Designing a minibinder for a DUF1349 domain-containing protein from a Chloroflexota bacterium

The target is a DUF1349 domain-containing protein from a Chloroflexota bacterium.

Target sequence: MAIVNKETRTIRTDHWQFLLEGDRSASWDVDDVGSQLTTGRAVSTLSGFVVGTGRLWGDTRVELEIHDQTPVLDRQGWDAVSEGEMTTRDQAVEIYAPETAGTNNVWRVALAPGQYRWALLAAGLDSVADDIGGVGDDWYRIIIWPGR

Starting binder, a 94-residue minibinder: SEILQRRIDEALEAVEENEAVQEFIERNGGGRYFFIPKNEEEFIDYQIQNRALILRALERRLEAADEPDEELEEEIEEIIEEIEELLEEVEELQ

Predicted structure:
Amino acid sequence: MAIVNKETRTIRTDHWQFLLEGDRSASWDVDDVGSQLTTGRAVSTLSGFVVGTGRLWGDTRVELEIHDQTPVLDRQGWDAVSEGEMTTRDQAVEIYAPETAGTNNVWRVALAPGQYRWALLAAGLDSVADDIGGVGDDWYRIIIWPGR
Amino acid sequence: SEILQRRIDEALEAVEENEAVQEFIERNGGGRYFFIPKNEEEFIDYQIQNRALILRALERRLEAADEPDEELEEEIEEIIEEIEELLEEVEELQ
Repeated sequence: MAIVNKETRTIRTDHWQFLLEGDRSASWDVDDVGSQLTTGRAVSTLSGFVVGTGRLWGDTRVELEIHDQTPVLDRQGWDAVSEGEMTTRDQAVEIYAPETAGTNNVWRVALAPGQYRWALLAAGLDSVADDIGGVGDDWYRIIIWPGR
Repeated sequence: SEILQRRIDEALEAVEENEAVQEFIERNGGGRYFFIPKNEEEFIDYQIQNRALILRALERRLEAADEPDEELEEEIEEIIEEIEELLEEVEELQ
């Protein structure tokens, strides 16, 4: 039940998305992920996941919580909740927008390699007044905990 | 201003006239909302597409403004310069 690490950052997202990745060497089927994002809010890439945001671009608040055991997820008050699994191989996860992919300009958070579950919670989606113009206050919480 | 608007028009026209970028946009606009670039060439095309969309949105804000908005104009100028630099990178890969 304990949170081991909690960080909050504002990241500049682009093309209605940002990513969390735990294996820089991983490759995955971009077309498959893109298709699933059309219908969902977050989709697993096996070593991480991709989040579909409400705005084409903008400064986006992201909260990250790393727990040492399965949390109690309260879905009340959230606009969307997505869950999945991931197997990480790096000593960290990196959170970034597609434009900073593969660079050192990423939000890097220590996380031992292993099997994890994740949840993506979205809020403020109804505040998006102009998604292409970047107008809105949608924000996201990521929760990560050990898998089985 | 008329000078800034001309720069906006010229930048968007340059994107529309670039065959490589237009082929990329067509592939990725044909039924998908999201695209994650897989290589350096696609990454450059992706950045151009993104900035062109942003520039059109900022243009709408510029047109709607009742008074000059220096911050908006600076943002527009920055996006234009980035588009110009990226288009040069596309030409270097050709």

The structures and binding effects described here are all computed; plausible as they are, none has been measured.

The first mutant carried F34Y and F35N, neighbouring replacements in the loop before the binder's third helix. Predicted binding improved, and both were kept. Phe34 had made only light contact with the target, whereas Tyr34 lay against the target's Trp16, Gly34 and Leu37, and its backbone hydrogen-bonded to Gln17. That backbone bond had previously come from Phe35, which also touched Val30; Asn35 sat only loosely near Val33 and Gly34. Tyrosine is aromatic yet has a polar hydroxyl, which may suit this mixed surface better than phenylalanine, though the two replacements were not tested apart.

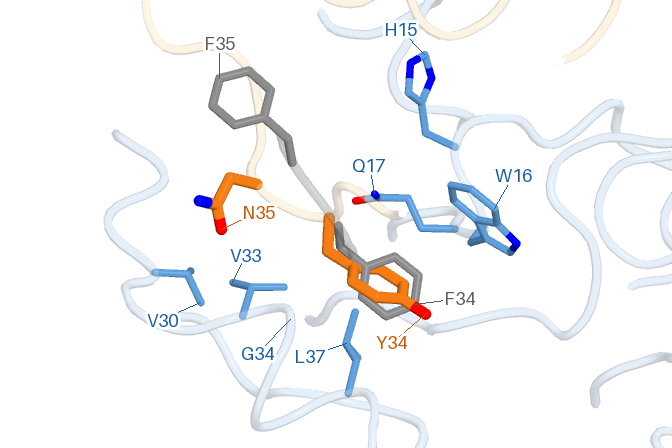
Close-up of F34Y and F35N, with the old side chains in gray, the new ones in orange and target residues His15, Trp16, Gln17, Val30, Val33, Gly34 and Leu37 in blue. Throughout, dashed lines are the polar contacts of just the one model drawn; the text goes by what most predictions agree on, which may be fewer bonds.

Next came A57V and R60K, both on the third helix. This mutant was a poorer predicted binder, so the current lead stayed as it was. Val57 kept the contact Ala57 had made with the target's Ile132. Arg60 had formed a salt bridge with the target's Asp130, and Lys60, despite having the same positive charge, made no steady contact. Losing that ion pair is the likeliest reason for the decline.

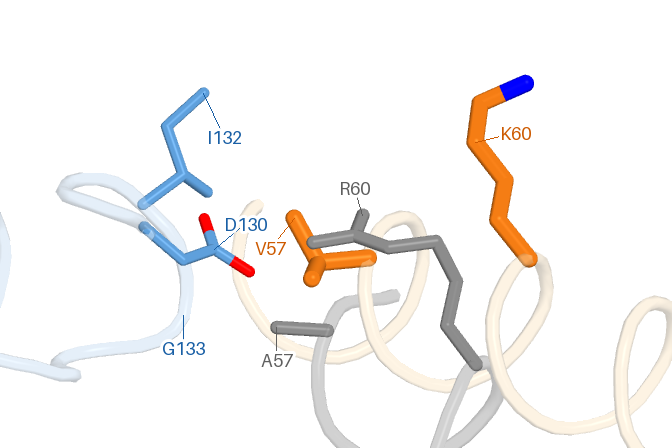
Close-up of A57V and R60K beside target residues Asp130, Ile132 and Gly133.

Another mutant paired Y46Q with R61M, again on the third helix. The modelled interaction got weaker, and neither replacement was kept. Tyr46 had rested against the target's His15 and Pro98, with a backbone hydrogen bond to His15; Gln46 only grazed His15. Position 61 made slight contact either way. The loss of an aromatic ring from the His15 and Pro98 surface probably mattered, although the nearby loop also shifted, with Tyr33 taking over contacts that Tyr34 had made.

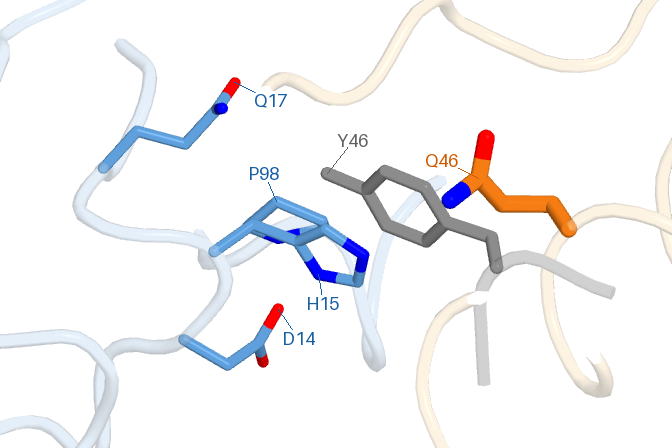
Close-up of Y46Q beside target residues Asp14, His15, Gln17 and Pro98.

N50Y and I54W then put two large aromatic residues on the third helix. Computed binding went down, and the lead was unchanged. Tyr50 reached more of the target than Asn50 had, touching Asp14, His15, Leu56 and Trp57, but the hydrogen bond from Asn50 to Glu99 was gone. Trp54 still lay against Trp57, as Ile54 had. Meanwhile the binder's Tyr34 lost its contacts with Trp16, Gly34 and Leu37. The added bulk may have disturbed the neighbouring loop; more contact at one position did not make up for it.

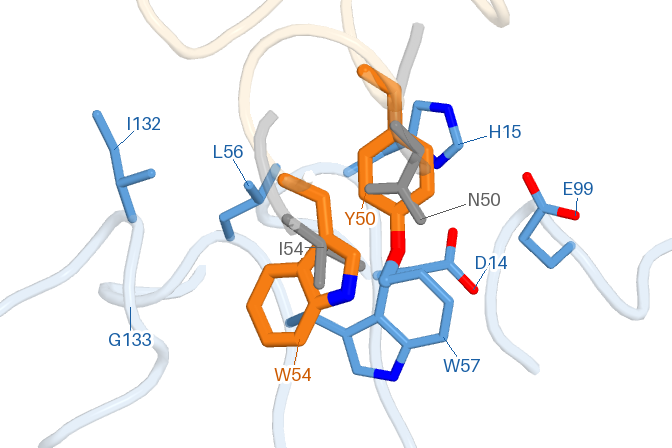
Close-up of N50Y and I54W beside target residues Asp14, His15, Leu56, Trp57, Glu99, Ile132 and Gly133.

The next pair, F43M and Q47K, sat further up the same helix, near the target's Glu99. This was a better predicted binder, and both replacements joined the lead. Phe43 had made only passing contact with Pro98 and Glu99, while Met43 settled against Glu99. Lys47 kept the contact Gln47 had with Glu99, now with a positive charge facing a negative one, which is a plausible source of the gain. In the loop, Tyr33 took over from Tyr34 against Gly34 and Leu37, and the backbone of Arg32 hydrogen-bonded to His15.

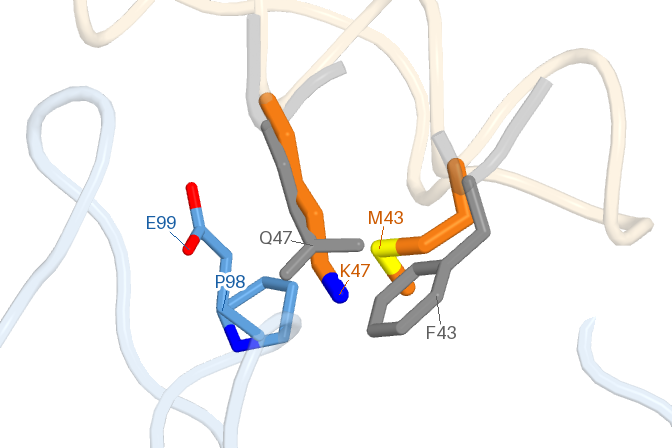
Close-up of F43M and Q47K beside target residues Pro98 and Glu99.

R32K in the loop was tried with R61Q on the third helix. Predicted binding was essentially unchanged, and the lead was left alone. Lys32 still lay against the target's Trp16 and formed a salt bridge with Asp131, but the backbone bond from position 32 to His15 disappeared. Gln61, being uncharged, could not keep the salt bridge that Arg61 had made with Asp130. One ion pair gained and another lost may roughly cancel out.

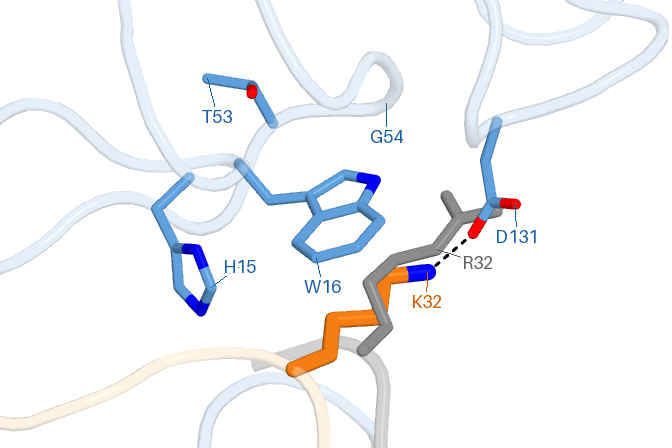
Close-up of R32K beside target residues His15, Trp16, Thr53, Gly54 and Asp131.

Two larger hydrophobic residues followed on the third helix, L53F and A57I. The pair was predicted to impair binding, and the lead stood. Phe53 kept the contact with Trp16 and added His15, but gave up Leu56. Ile57 held on to Ile132 and added Gly133. Elsewhere, Tyr46 no longer touched Asp14. With contacts both won and lost, the model offers no clear explanation for the drop.

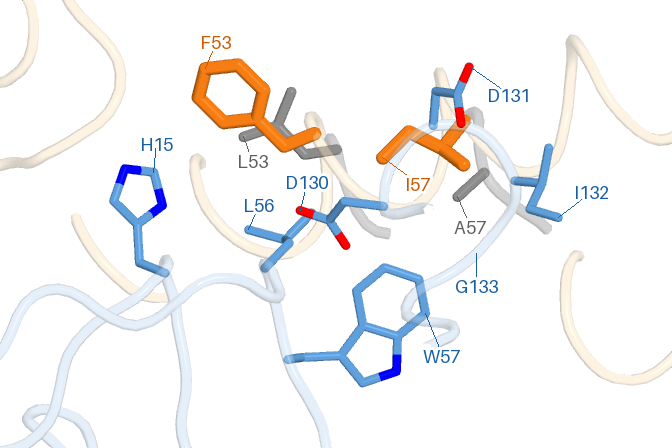
Close-up of L53F and A57I beside target residues His15, Leu56, Trp57, Asp130, Asp131, Ile132 and Gly133.

In another mutant, M43K was combined with I54V. Computed binding fell sharply, and the lead did not change. Val54 still touched the target's Trp57, as Ile54 had. Lys43 lost the contact Met43 had made with Glu99, coming only loosely near Ala101, and the backbone bond from Arg32 to His15 was also gone. A lysine might have been expected to suit an acidic neighbour, so these contacts do not fully account for so large a fall.

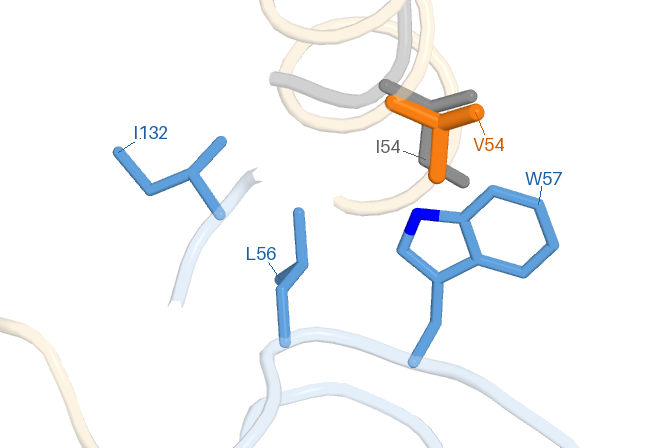
Close-up of I54V beside target residues Leu56, Trp57 and Ile132.

L53V and R61M were tried together, and the modelled interaction weakened. Neither was carried forward. Leu53 had touched both Trp16 and Leu56 on the target; the shorter valine reached only Leu56. Met61 could not form the salt bridge that Arg61 made with Asp130. Either loss could have contributed, and the pairing leaves their shares unknown.

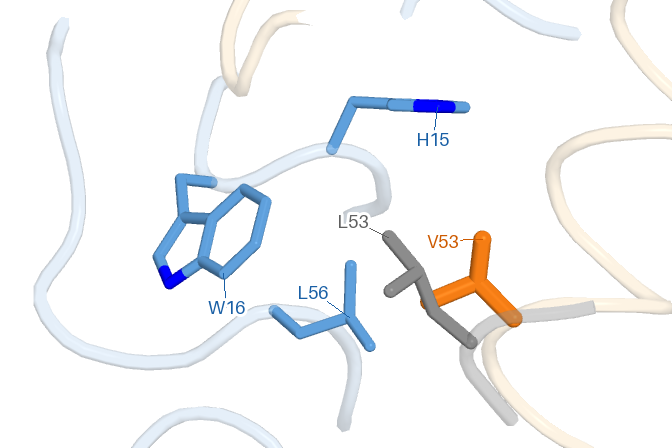
Close-up of L53V beside target residues His15, Trp16 and Leu56.

I54V returned, this time alongside A57R. Predicted binding improved, and both replacements entered the lead. Val54 touched Leu56, Trp57 and Ile132, where Ile54 had touched only Trp57. Arg57 lay along Leu56 and Ile132 and formed a salt bridge with Asp131. An arginine can cover a hydrophobic surface with its long chain while its charge meets an acid, which fits this spot well. The result also suggests that I54V need not be harmful in itself.

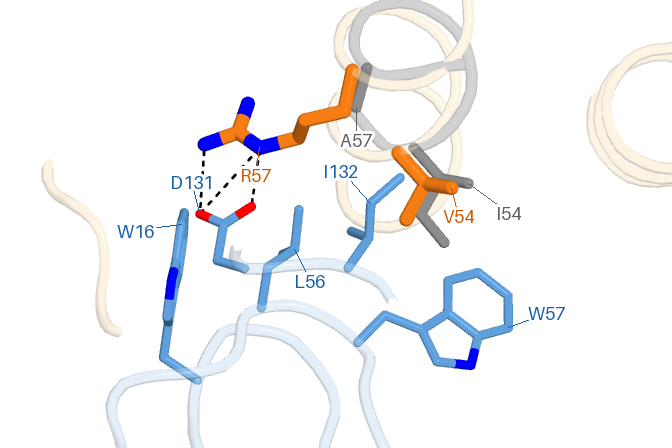
Close-up of A57R and I54V beside target residues Trp16, Leu56, Trp57, Asp131 and Ile132.

N35T in the loop and R61Y on the helix came next. The mutant was computed to bind about as well as the lead, which was kept. Asn35 had hydrogen-bonded to the backbone of the target's Val33; Thr35 instead used its own backbone to bond with Gln17. Tyr61 stayed against Ile132 but lost Arg61's salt bridge with Asp130 and its hydrogen bond to the backbone of Ile132. New hydrogen bonds from Tyr46 to Gln17 and from Asn50 to His15 may have offset those losses.

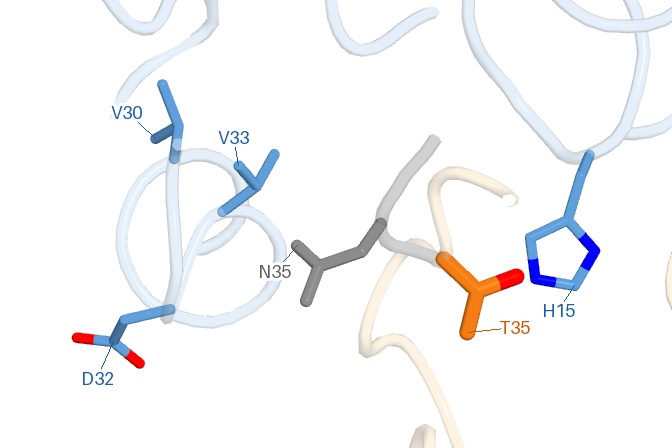
Close-up of N35T beside target residues His15, Val30, Asp32 and Val33.

Y33R and Y34D replaced both loop tyrosines at once. This was a poorer predicted binder, and the tyrosines stayed. Tyr33 had covered much of the target's surface, touching Trp16, Gln17, Gly34, Leu37 and Gly52, while Arg33 found no steady contact. Tyr34 had touched His15 and made a backbone hydrogen bond to Gln17. Asp34 bonded instead to the backbone of the target's Asp32, which set two negative charges close together, an arrangement likely to be unfavorable.

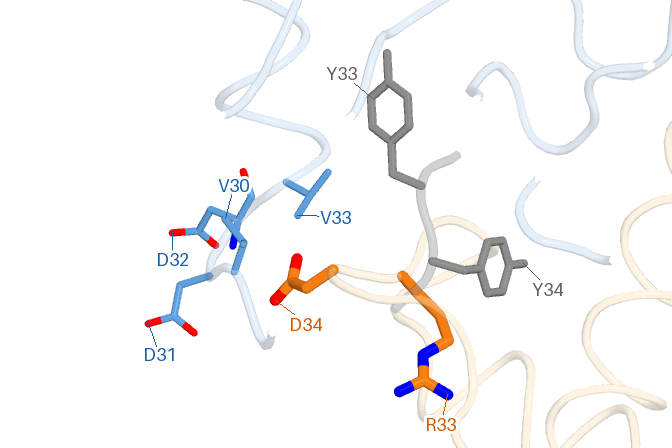
Close-up of Y33R and Y34D, with the old binder laid onto the new pose, beside target residues Val30, Asp31, Asp32 and Val33.

K38A, at the end of the loop, was paired with I79P on the fourth helix. Predicted binding was reduced, so the lead held. Lys38 had made only light contact with Trp28 and Asp29, and Ala38 made none. Ile79 had rested against the target's Trp57, a contact Pro79 lost. Proline fits poorly within a helix, so I79P may have cost the binder some of its shape as well as that contact.

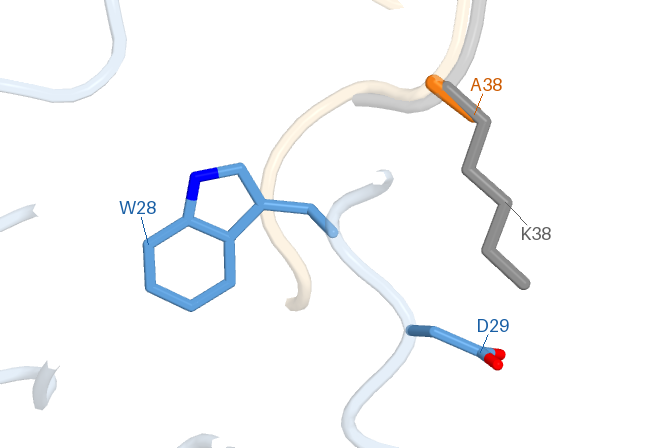
Close-up of K38A beside target residues Trp28 and Asp29.

N50L and R51M swapped two polar helix residues for hydrophobic ones. Computed binding dropped by a wide margin, and neither was retained. Leu50 still touched Asp14, His15 and Trp57 and added Leu56, but the hydrogen bonds between Asn50 and His15 vanished. Met51 kept Arg51's contact with Trp57 but not its salt bridge with Glu99. The shared theme is lost polar and charged pairing, which extra hydrophobic contact apparently could not replace.

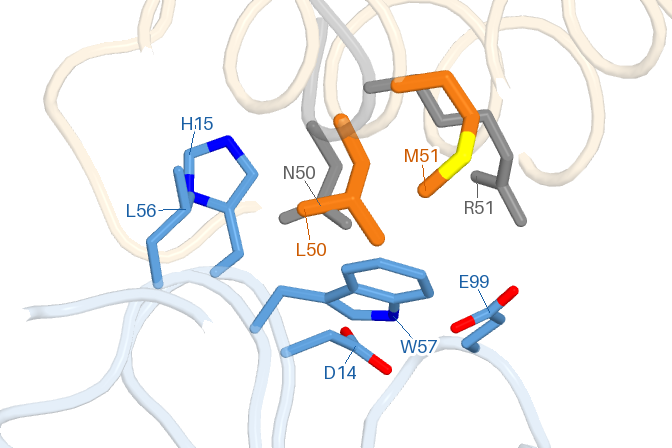
Close-up of N50L and R51M beside target residues Asp14, His15, Leu56, Trp57 and Glu99.

Y34R in the loop was combined with Q49D on the third helix. The pair was predicted to improve binding, and both became part of the lead. Arg34 reproduced what Tyr34 had done, touching His15 and making a backbone hydrogen bond to Gln17. Asp49 kept Gln49's contact with His15 and added a hydrogen bond to it, while Tyr46 gained one to the same histidine. The new polar bonding around His15 is a reasonable explanation, though Y34R may have helped too.

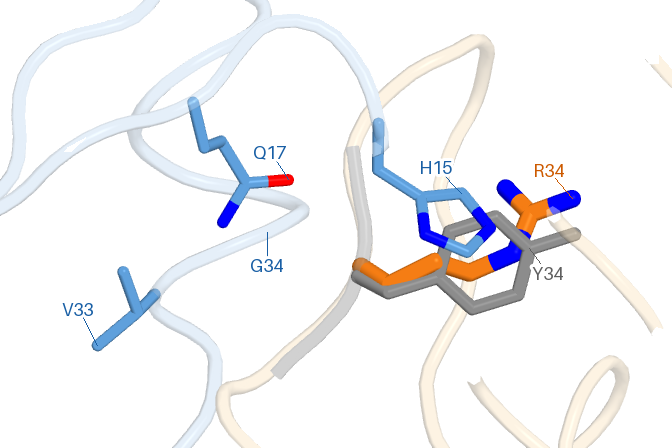
Close-up of Y34R beside target residues His15, Gln17, Val33 and Gly34.

I36T and R57H were then tested on that lead. The modelled interaction weakened, and neither replacement was adopted. Ile36 had nestled among the target's Leu19, Trp28, Val50 and Pro98; Thr36, smaller and more polar, was left with a hydrogen bond to Trp28. His57 touched Leu56 and Trp57 but lost Arg57's contact with Ile132 and its salt bridge with Asp131. The whole pose also shifted, so the decline cannot be pinned on one position.

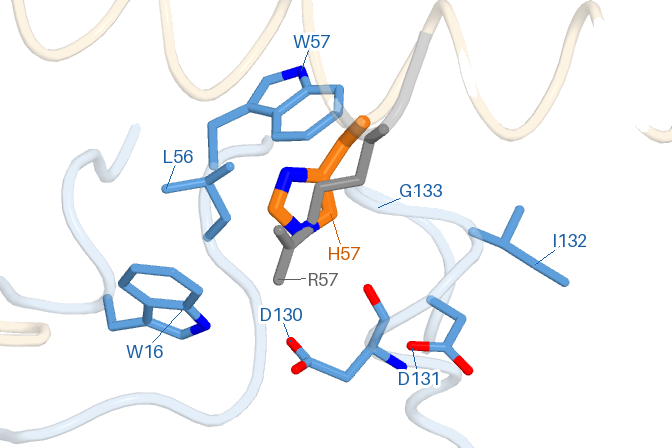
Close-up of R57H beside target residues Trp16, Leu56, Trp57, Asp130, Asp131, Ile132 and Gly133.

The best design overall was therefore the lead carrying F34R, F35N, F43M, Q47K, Q49D, I54V and A57R relative to the start. It is predicted to bind far better than the starting binder.

Final design: SEILQRRIDEALEAVEENEAVQEFIERNGGGRYRNIPKNEEEMIDYKIDNRALVLRRLERRLEAADEPDEELEEEIEEIIEEIEELLEEVEELQ

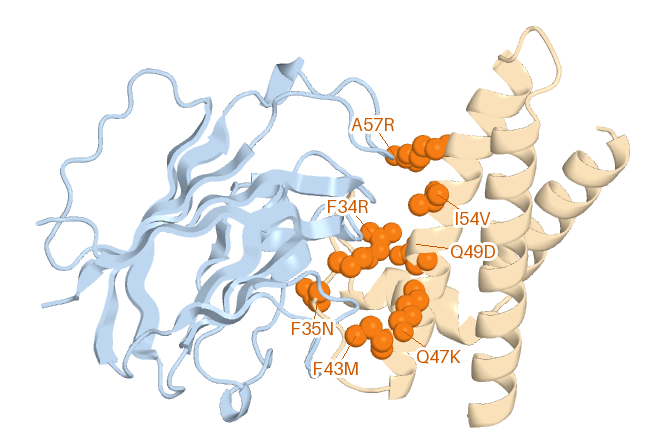
The whole final complex, with the target in pale blue, the binder in pale orange and the side chains that differ from the start as orange spheres.

What does this target want from a binder? The predictions favor a loop and a long helix that pair hydrophobic contact with well-placed charge. In the loop, Tyr33 offers a broad aromatic surface to Trp16, Gly34 and Leu37, and Ile36 fills a hydrophobic site lined by Leu19, Trp28, Val50 and Pro98. Position 34 accepted tyrosine and then arginine, but an acid there, near the target's Asp32, looks unwise. Position 35 seems more tolerant, since threonine in place of asparagine, tested with R61Y, left the prediction level.

On the third helix, the side facing His15 and Glu99 wants polar and charged partners. Tyr46, Asp49 and Asn50 all hydrogen-bond to His15 or its backbone, while Arg51 pairs with Glu99 and Lys47 lies against it. Both replacements tried at Asn50, tyrosine and leucine, came with weaker predictions. Positive charge is not a cure-all near Glu99, however: lysine at position 43 arrived with a steep predicted loss, whereas methionine was part of a gain.

Further along, Leu53 and Val54 meet the hydrophobic patch of Trp16, Leu56, Trp57 and Ile132. Both a larger and a smaller residue at 53 came with poorer predictions, so leucine's size appears to suit it. Position 57 is best served by arginine, which touches Leu56 and Ile132 and pairs with Asp131; valine, isoleucine and histidine all appeared in weaker mutants. Arg61 pairs with Asp130, but seems less critical, as glutamine and tyrosine there each appeared in mutants predicted to hold level.

The things to avoid are acids beside the target's acids, hydrophobic swaps that give up hydrogen bonds or salt bridges, and proline within the supporting helix. Most replacements were tested in pairs, so these lessons are best treated as well-founded guesses to be checked one position at a time.